The binder covers a stretch of target surface made of helix faces, a few strands and the loops between them, where hydrophobic side chains lie next to arginines and exposed backbone. The target is ribosomal protein S18 acetylase RimI from Thalassospira, and the binder is a 64-residue minibinder with three helices and a short C-terminal tail.

Target sequence: MKDRMTMTAKHPYPVAPPHIRIATAQDVDDIHAMLFEIARATGCEDKFKSKPEDLARDGFGHRPAFEALIAHDGDVPVGLCLYFPSYSTFRGKAGIYIQDLFVAPEYRGGGFARHLIAKVAERARSQGGHYIRLSVDAGKIIGQRFYARIGMRHAHDERIHVLDGDAFDALIDG

Starting binder: MTEVARRIAARVDAGLARGATPQELEEAVRELKEQVDPDDPREVEEFQELLDRLADEFGALYAG

Predicted starting complex, target first:
Amino acid sequence: MKDRMTMTAKHPYPVAPPHIRIATAQDVDDIHAMLFEIARATGCEDKFKSKPEDLARDGFGHRPAFEALIAHDGDVPVGLCLYFPSYSTFRGKAGIYIQDLFVAPEYRGGGFARHLIAKVAERARSQGGHYIRLSVDAGKIIGQRFYARIGMRHAHDERIHVLDGDAFDALIDG
Amino acid sequence: MTEVARRIAARVDAGLARGATPQELEEAVRELKEQVDPDDPREVEEFQELLDRLADEFGALYAG
């Protein structure tokens, strides 16, 4: 069992971070495991409904809904950034929306999470993208600070609205 | 260091010693922020310095 006191551990190879690459369909189980770790670590296990089959179908099928960068230490998955395309019509610019970011506890505190986001940004720029957007729960102020330190600006005047479930069906059917 | 910042740092250090999860740390820091006087620039700055250190150690983020 990994030591939960990760604040005392430094990443194990300070001269070379884990290799970051684009995820493929063969990574689906590792992606799912890291998403589950996010849910567990944030107290959202009961909300975590995604299955490996969903990721395979929707992320690696004919029209992928997302991409991900992934990192391993040997066979152990240690990093994930899952994102999808975004477009800013007023800017006339493509960008990305980051949905999930995970770094294994032993790789925290050494800049690897920032490096992973930088690699996602680099990939986005190579495809004509010019920005990153994401959302963070209002109650996660440590997480919010992490993004501020990267240079992200909090868009104070935007709120996410959701239509789902019966209300979504009613709009269509009623 | 202000007494508020010292008290907050002590609580955070105790949580880390017990192996607190990122969620537990977020909950603790959110509660402790309530003790910071938003009009006292020393308390605000010292709390932000604590957040900076925790962000460096818990740089993995959970976007929703």
């Amino acid at each position: 069992m990994k030591d939960r006191m990760t604040m005392t551990a430094k990443h194990p190879y300070p001269v070379a971070p884990p290799h970051i690459r684009i995820a493929t369909a063969q990574d689906v189980d590792d992606i799912h495991a890291m998403l589950f770790e996010i849910a567990r670590a944030t107290g959202c296990e009961d909300k975590f409904k995604s299955k490996p089959e969903d990721l395979a179908r929707d992320g690696f099928g004919h029209r992928p809904a997302f991409e991900a960068l992934i990192a391993h230490d040997g066979d152990v998955p240690v990093g994930l950034c899952l994102y999808f395309p975004s477009y800013s019509t007023f800017r006339g610019k493509a960008g990305i929306y980051i949905q999930d970011l995970f770094v294994a506890p032993e790789y925290r505190g050494g800049g690897f999470a920032r490096h992973l986001i930088a690699k996602v940004a680099e990939r986005a720029r190579s495809q004509g993208g010019h920005y990153i957007r994401l959302s963070v729960d209002a109650g996660k102020i440590i997480g919010q600070r992490f993004y501020a330190r990267i240079g992200m600006r909090h868009a104070h005047d935007e709120r996410i609205h959701v239509l789902d479930g019966d209300a979504f069906d009613a709009l269509i059917d009623g | 260091m202000t007494e508020v910042a010292r008290r907050i740092a002590a609580r955070v250090d105790a949580g880390l010693a017990r192996g607190a999860t990122p969620q537990e740390l977020e909950e603790a820091v959110r509660e402790l922020k309530e003790q910071v006087d938003p009009d006292d620039p020393r308390e605000v700055e010292e709390f932000q310095e604590l957040l900076d250190r925790l962000a460096d150690e818990f740089g993995a983020l959970y976007a929703g």

All structures and effects on binding here come from computer modelling, with nothing measured in the lab. Each trial is built on the running best and compared with it. Changed residues always belong to the binder, and the residues they contact belong to the target.

Trial 1 is A60G+Y62L, in the tail, where A60 rests against target V103 and Y62 against T42. Predicted affinity increases, and the pair becomes the running best. G60 sits lightly among L101, F102, V103, A113 and F146. L62 now lies against I98, D100, L101, L134 and V136 and forms a backbone hydrogen bond with L101, while the binder's G64 gains a hydrogen bond to D100. The tail seems to have settled along the strand with leucine in a hydrophobic site, though the two changes share the credit.

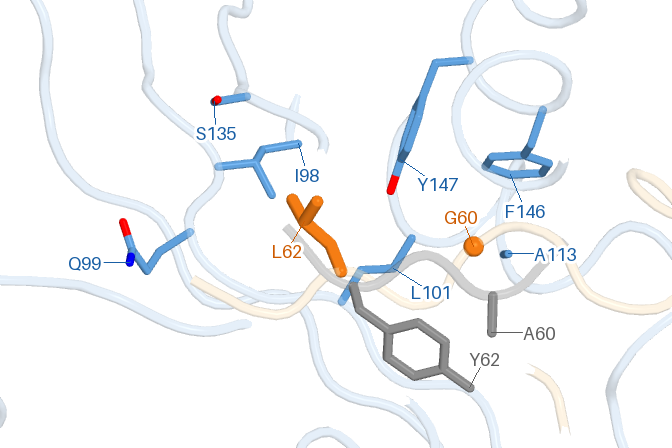
A60G+Y62L near target I98, L101, A113 and F146, with old side chains gray, new ones orange and target residues blue. The close-ups each come from a single predicted structure, whose polar contacts are dashed; the discussion ignores those that don't recur across predictions.

Trial 2 is D56E+A63G. D56, on the third helix, has a backbone hydrogen bond with target G109 and a salt bridge with R149, and A63 grazes I38, T42, Q99 and D100. The pair is predicted to be beneficial and is kept. E56 leans on G109 without the salt bridge, and G63 remains in light contact. The tail also gives up contacts with Q99 and D100, so the contacts do not explain the gain.

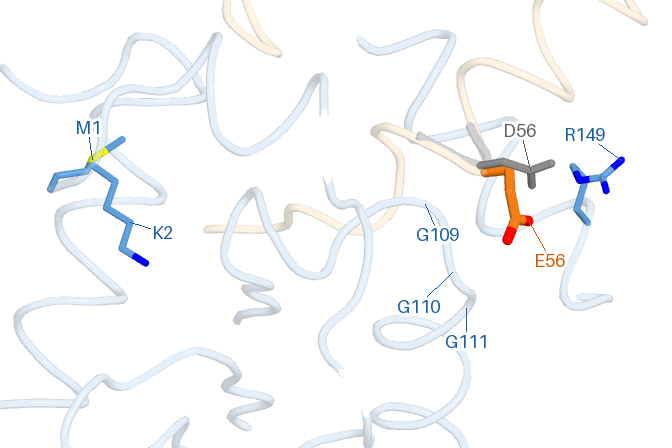
D56E beside target G109, G110, G111 and R149.

Trial 3 tries L54Y+E56A, where L54 lies against target I142 and E56 against G109. Predicted affinity decreases sharply. Y54 only skims I142, while A56 still meets G109, and a few contacts appear elsewhere. Tyrosine may fit against isoleucine less well than leucine does, or the missing carboxylate may matter on this arginine-rich surface.

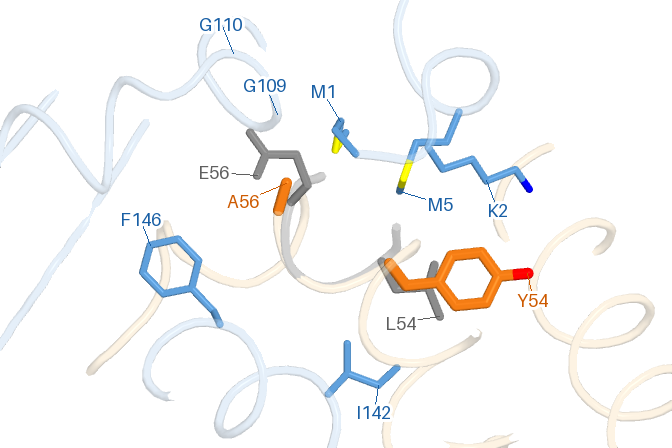
L54Y+E56A with target I142, F146, G109 and G110.

Trial 4 combines Q23T+G59W. Q23, early in the second helix, has a backbone hydrogen bond with target A41, touches T42 and hydrogen-bonds to K140. G59 just brushes I142 and F146. This variant is predicted to be strongly deleterious. T23 hydrogen-bonds to the backbone of A41 and T42, and W59 presses against A113, F146 and Y147. The large ring could strain the start of the tail despite its added contacts, but its effect cannot be separated from that of the threonine.

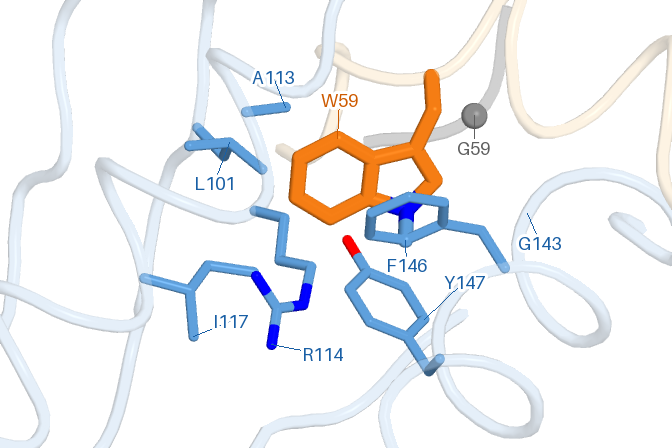
G59W among target A113, R114, F146 and Y147.

Trial 5 makes Q23G alone, removing the side chain that reaches target T42 and K140. Predicted affinity increases, making this the running best. G23 retains the backbone hydrogen bond with A41, and the binder's F47 now meets I141. The backbone bond looks like the useful part of this position, and a glycine may let the helix seat more comfortably.

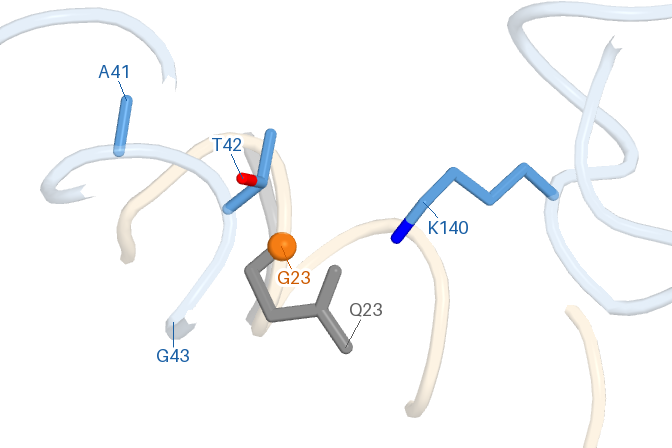
Q23G next to target A41, T42, G43 and K140.

Trial 6 is R30H+F58Y. R30 lies against target G139, and F58 makes slight contact with I142. The result is predicted to be neutral, so the running best stands. H30 and Y58 make the same contacts as the residues they replace, which suggests some tolerance at both positions.

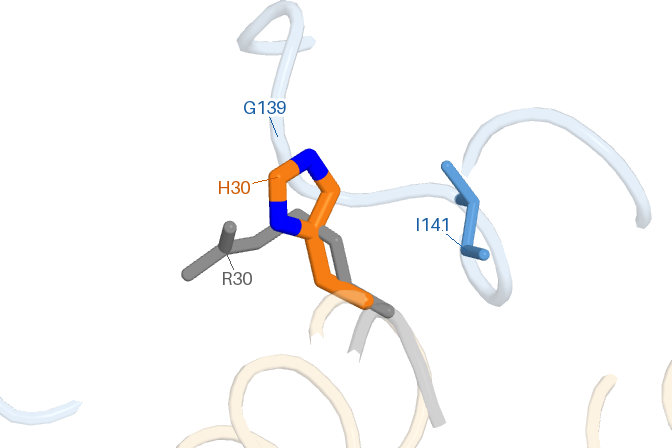
R30H beside target G139 and I141.

Trial 7 shortens an acid with E57D, where the glutamate only grazes target R108 and G109. Predicted affinity is essentially unchanged, and the change is not kept. D57 brushes the same two residues plus K10. With the charge preserved and so little contact, side-chain length probably matters little.

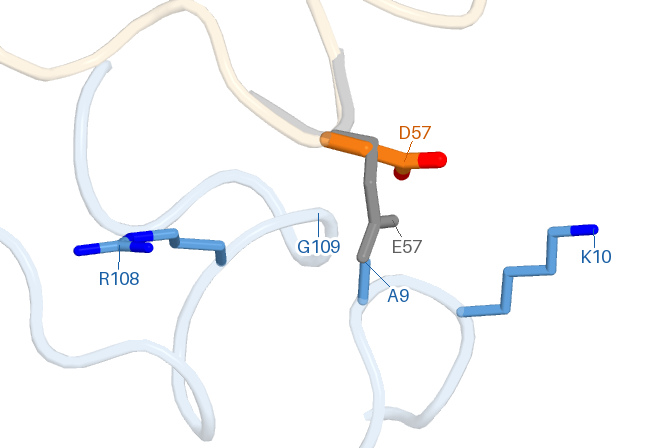
E57D near target K10, R108 and G109.

Trial 8 is G23V, at the glycine whose backbone hydrogen-bonds to target A41. The change is predicted to be deleterious. V23 keeps that bond and adds contact with T42, but the binder's P22 loses its contact with A41. Both glutamine and valine touch T42 and both fare worse than glycine, so a side chain here may hold the helix away from its preferred position.

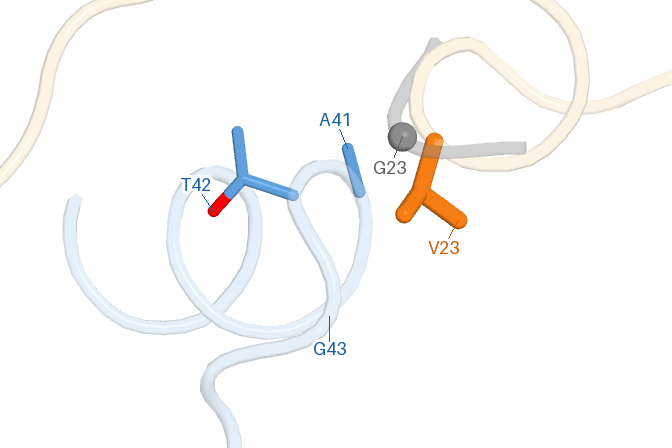
G23V with target A41, T42 and G43.

Trial 9 pairs G60W+L62M. G60 lies loosely by target L101, F102, V103, A113 and F146. L62 contacts L101, L134 and V136 and shares a backbone hydrogen bond with L101. A large decrease in predicted affinity follows. W60 lies against V103 and R108, while M62 keeps the backbone bond and reaches I98 and Y147 but leaves V136. Tryptophan may be too big for the space at 60, although the methionine could also contribute.

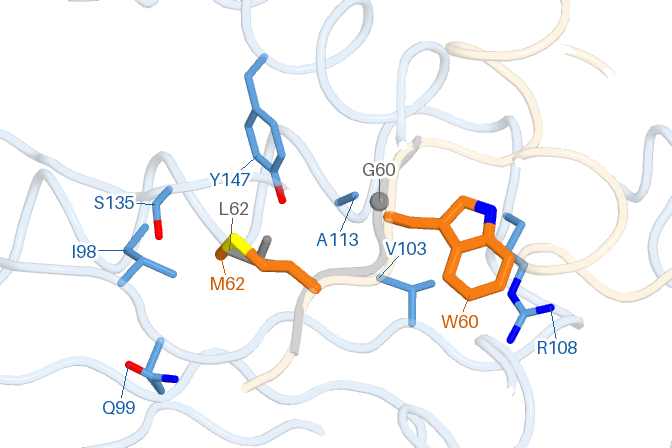
G60W+L62M among target I98, V103, R108, A113 and Y147.

Trial 10 is E26V+G63N. E26 lies against target K140 and I142 and hydrogen-bonds to the backbone of I141, I142 and G143, while G63 skims I38, Q99 and D100. Predicted affinity falls steeply. The modelling no longer places the binder reliably, so there are no new contacts to interpret. Those three target residues begin a helix, where free backbone NH groups welcome a carboxylate. Valine cannot provide such a cap, which is a plausible cause, but G63N is not ruled out.

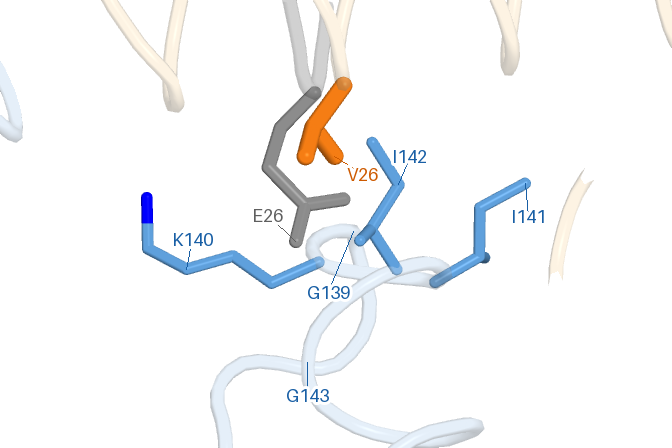
E26V, overlaid on the earlier design's pose, with target K140, I141, I142 and G143.

Trial 11 is F58Y+L61N, with F58 brushing target I142 and L61 resting against F102. The pair is predicted to be highly deleterious. Y58 has no consistent contact, N61 trades F102 for a hydrogen bond to the backbone of V103, and the binder's F47 leaves I141. Since F58Y was tolerated alongside R30H, suspicion falls mainly on placing a polar amide where leucine covered an aromatic ring.

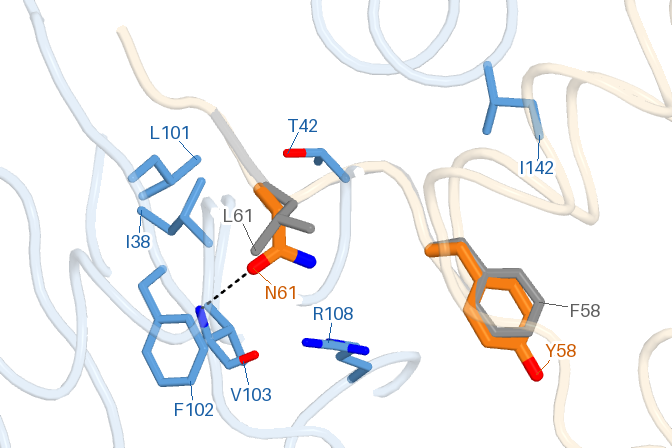
F58Y+L61N near target I38, F102, V103, R108 and I142.

Trial 12 makes the single change G60K, at the glycine lightly surrounded by target L101, F102, V103, A113 and F146. Predicted affinity decreases greatly. K60 pushes against V103, R108, A113 and F146, while the binder's Q48 loses R145 and its G64 loses the bond to D100. Lysine brings bulk into a largely hydrophobic spot and positive charge close to an arginine. With the tryptophan variant also faring poorly, this site appears to need a very small residue.

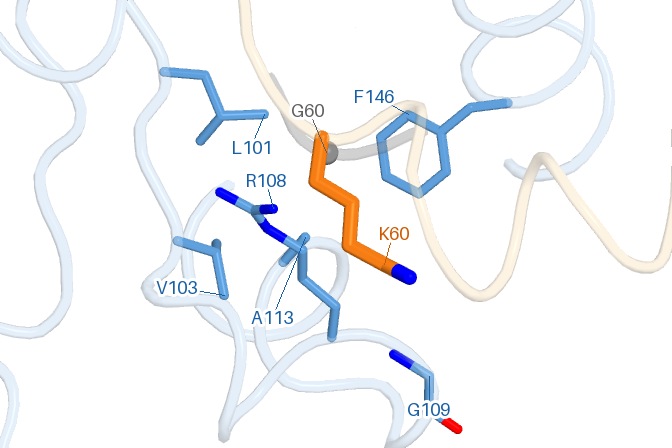
G60K among target V103, R108, A113 and F146.

Trial 13 is E56Y+G63N. E56 shares a backbone hydrogen bond with target G109, and G63 lightly touches I38, Q99 and D100. Here the prediction is strongly deleterious. Y56 keeps its bond and adds further contact with G109, N63 additionally grazes D137, and the binder's Q48 loses R145. These contacts offer no clear explanation. Both variants lacking an acid at 56 fare badly, as do both carrying G63N, but neither feature is tested alone.

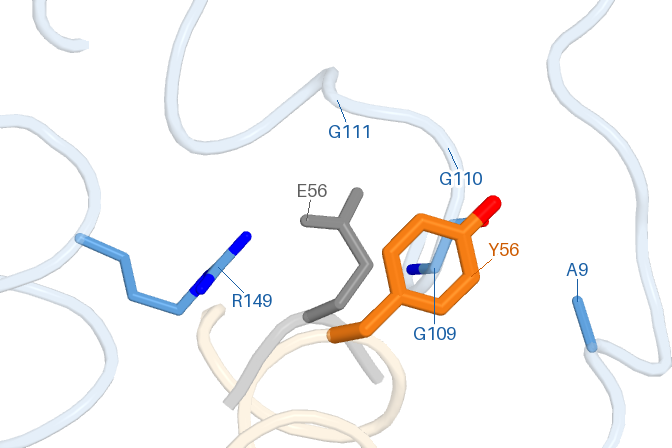
E56Y beside target G109, G110, G111 and R149.

Trial 14 combines T21V+E26D. T21, in the loop before the second helix, just touches target A41, and E26 caps the backbone of I141, I142 and G143. Predicted affinity decreases. V21 makes firmer contact with A41, while D26 bonds to I141 and I142 but misses G143. The binder's V29 loses I142, and K33 and F47 lose I141, although R30 gains it. The shorter acid may shift the helix on this hydrophobic patch, with the role of V21 unresolved.

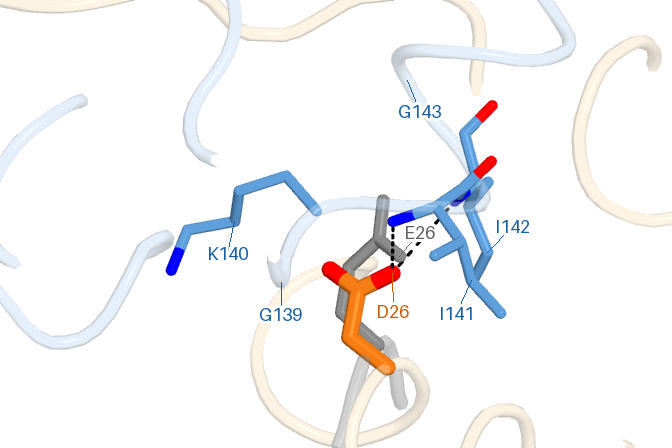
E26D with target K140, I141, I142 and G143.

Trial 15 is L61F, enlarging the leucine that sits against target F102. It is predicted to be deleterious. F61 reaches I38, A41, T42, F102 and R108, while the binder's L51 loses contact with R145. The ring may be large enough to disturb the fit elsewhere. Together with the asparagine variant, this points to a medium-sized hydrophobic residue at 61.

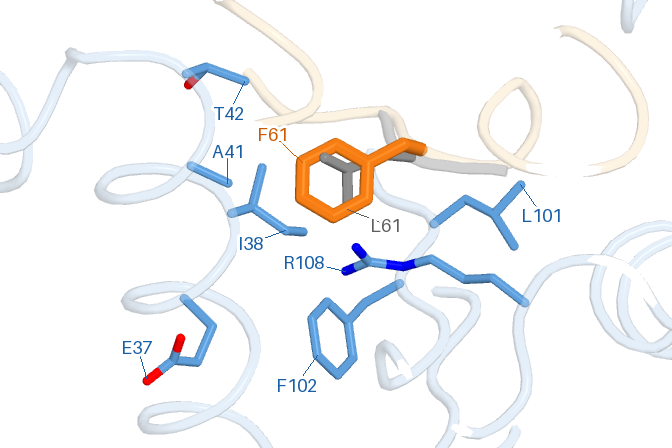
L61F among target I38, A41, T42, F102 and R108.

Trial 16 is A9V+L16I, both in the first helix, where neither residue consistently touches the target in the running best. Predicted affinity increases, and both changes are carried forward. V9 and I16 also stay out of steady contact, so the interface does not explain the result. An effect on the binder's own packing is possible.

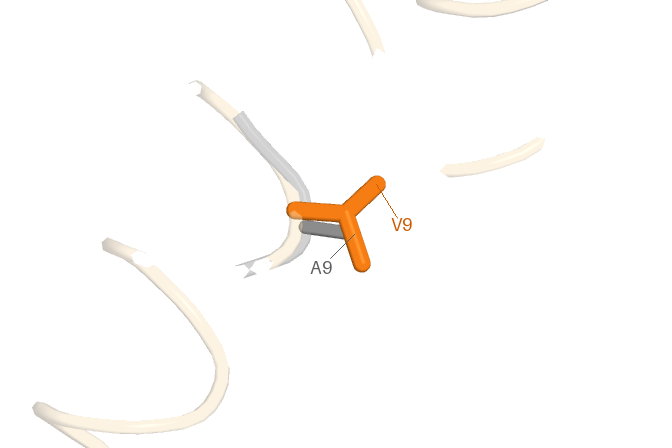
A9V, with no target residue close enough to be drawn.

Trial 17 is T21M. In the running best, T21 rests against target A41 and hydrogen-bonds to its backbone. Predicted affinity goes down. M21 touches R40 and A41 but makes no hydrogen bond, and the binder's L51 gains contact with I142. The threonine hydroxyl is probably worth more than the added hydrophobic contact, which would also fit the earlier variant with valine here.

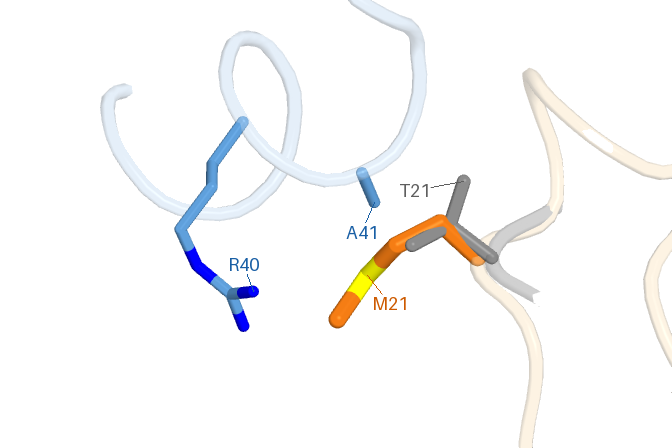
T21M next to target R40 and A41.

Trial 18 is E26Q+G64D. E26 bonds to the backbone of target I141, I142 and G143, and the backbone of the terminal G64 bonds to D100. The pair is predicted to be deleterious. Q26 misses G143, as aspartate did, and D64 bonds to Q99 in place of D100. The binder's L62 shifts from V136 toward I98 and Q99. A neutral amide may make a poorer helix cap, and an added acid near D100 may be repelled, so either change could be responsible.

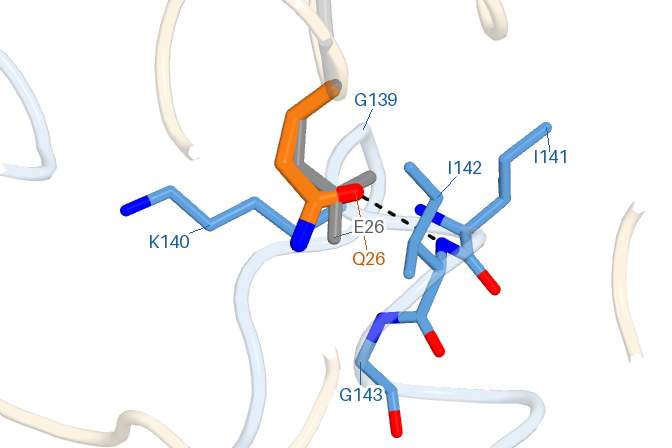
E26Q with target K140, I141, I142 and G143.

The best design overall comes from trial 16 and carries A9V+L16I+Q23G+D56E+A60G+Y62L+A63G. Its predicted affinity is far higher than that of the starting binder, and its interface is modelled with confidence.

Final binder: MTEVARRIVARVDAGIARGATPGELEEAVRELKEQVDPDDPREVEEFQELLDRLAEEFGGLLGG

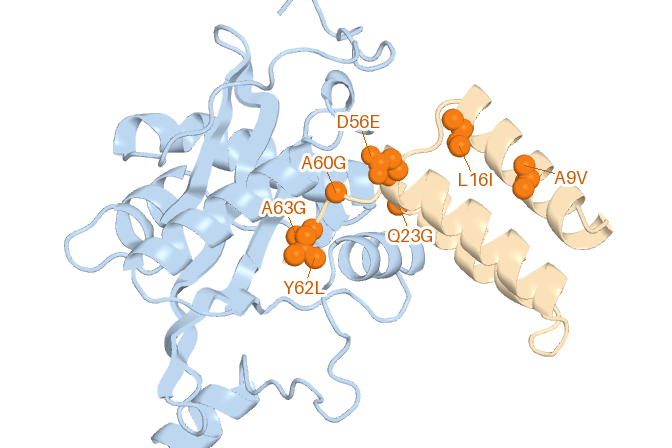
The whole final complex, with the target pale blue, the binder pale orange and side chains that differ from the start shown as orange spheres.

For this target, the predictions favor a binder that meets exposed backbone precisely. Glutamate at binder position 26 caps the target helix beginning at I141, and every replacement tried, always alongside another change, fares worse. At target A41, the preferred arrangement is threonine at 21 for its hydrogen bond and glycine at 23 for a close backbone approach.

Hydrophobic binder residues V29, F47, L51 and L54 cover target I141 and I142, and A55 lies against R145 and F146. Acids face the arginines: in the final model, binder D52 pairs with R145 and R149, and E56 with R114. Most of these positions are not tested individually, so their support is mainly structural.

In the tail, the predictions favor glycine at 60, leucine at 61 against target F102, and leucine at 62 against L101, L134 and V136, with its backbone bonded to the strand. Glycines at 63 and 64 complete the best design, while positions 30, 57 and 58 appear to tolerate the substitutions tried. The things to avoid are bulky or positively charged residues at 60, polar or oversized ones at 61, and added bulk at 23. Several variants gain contacts while losing predicted affinity, so a larger side chain is no sure route to a better fit on this surface.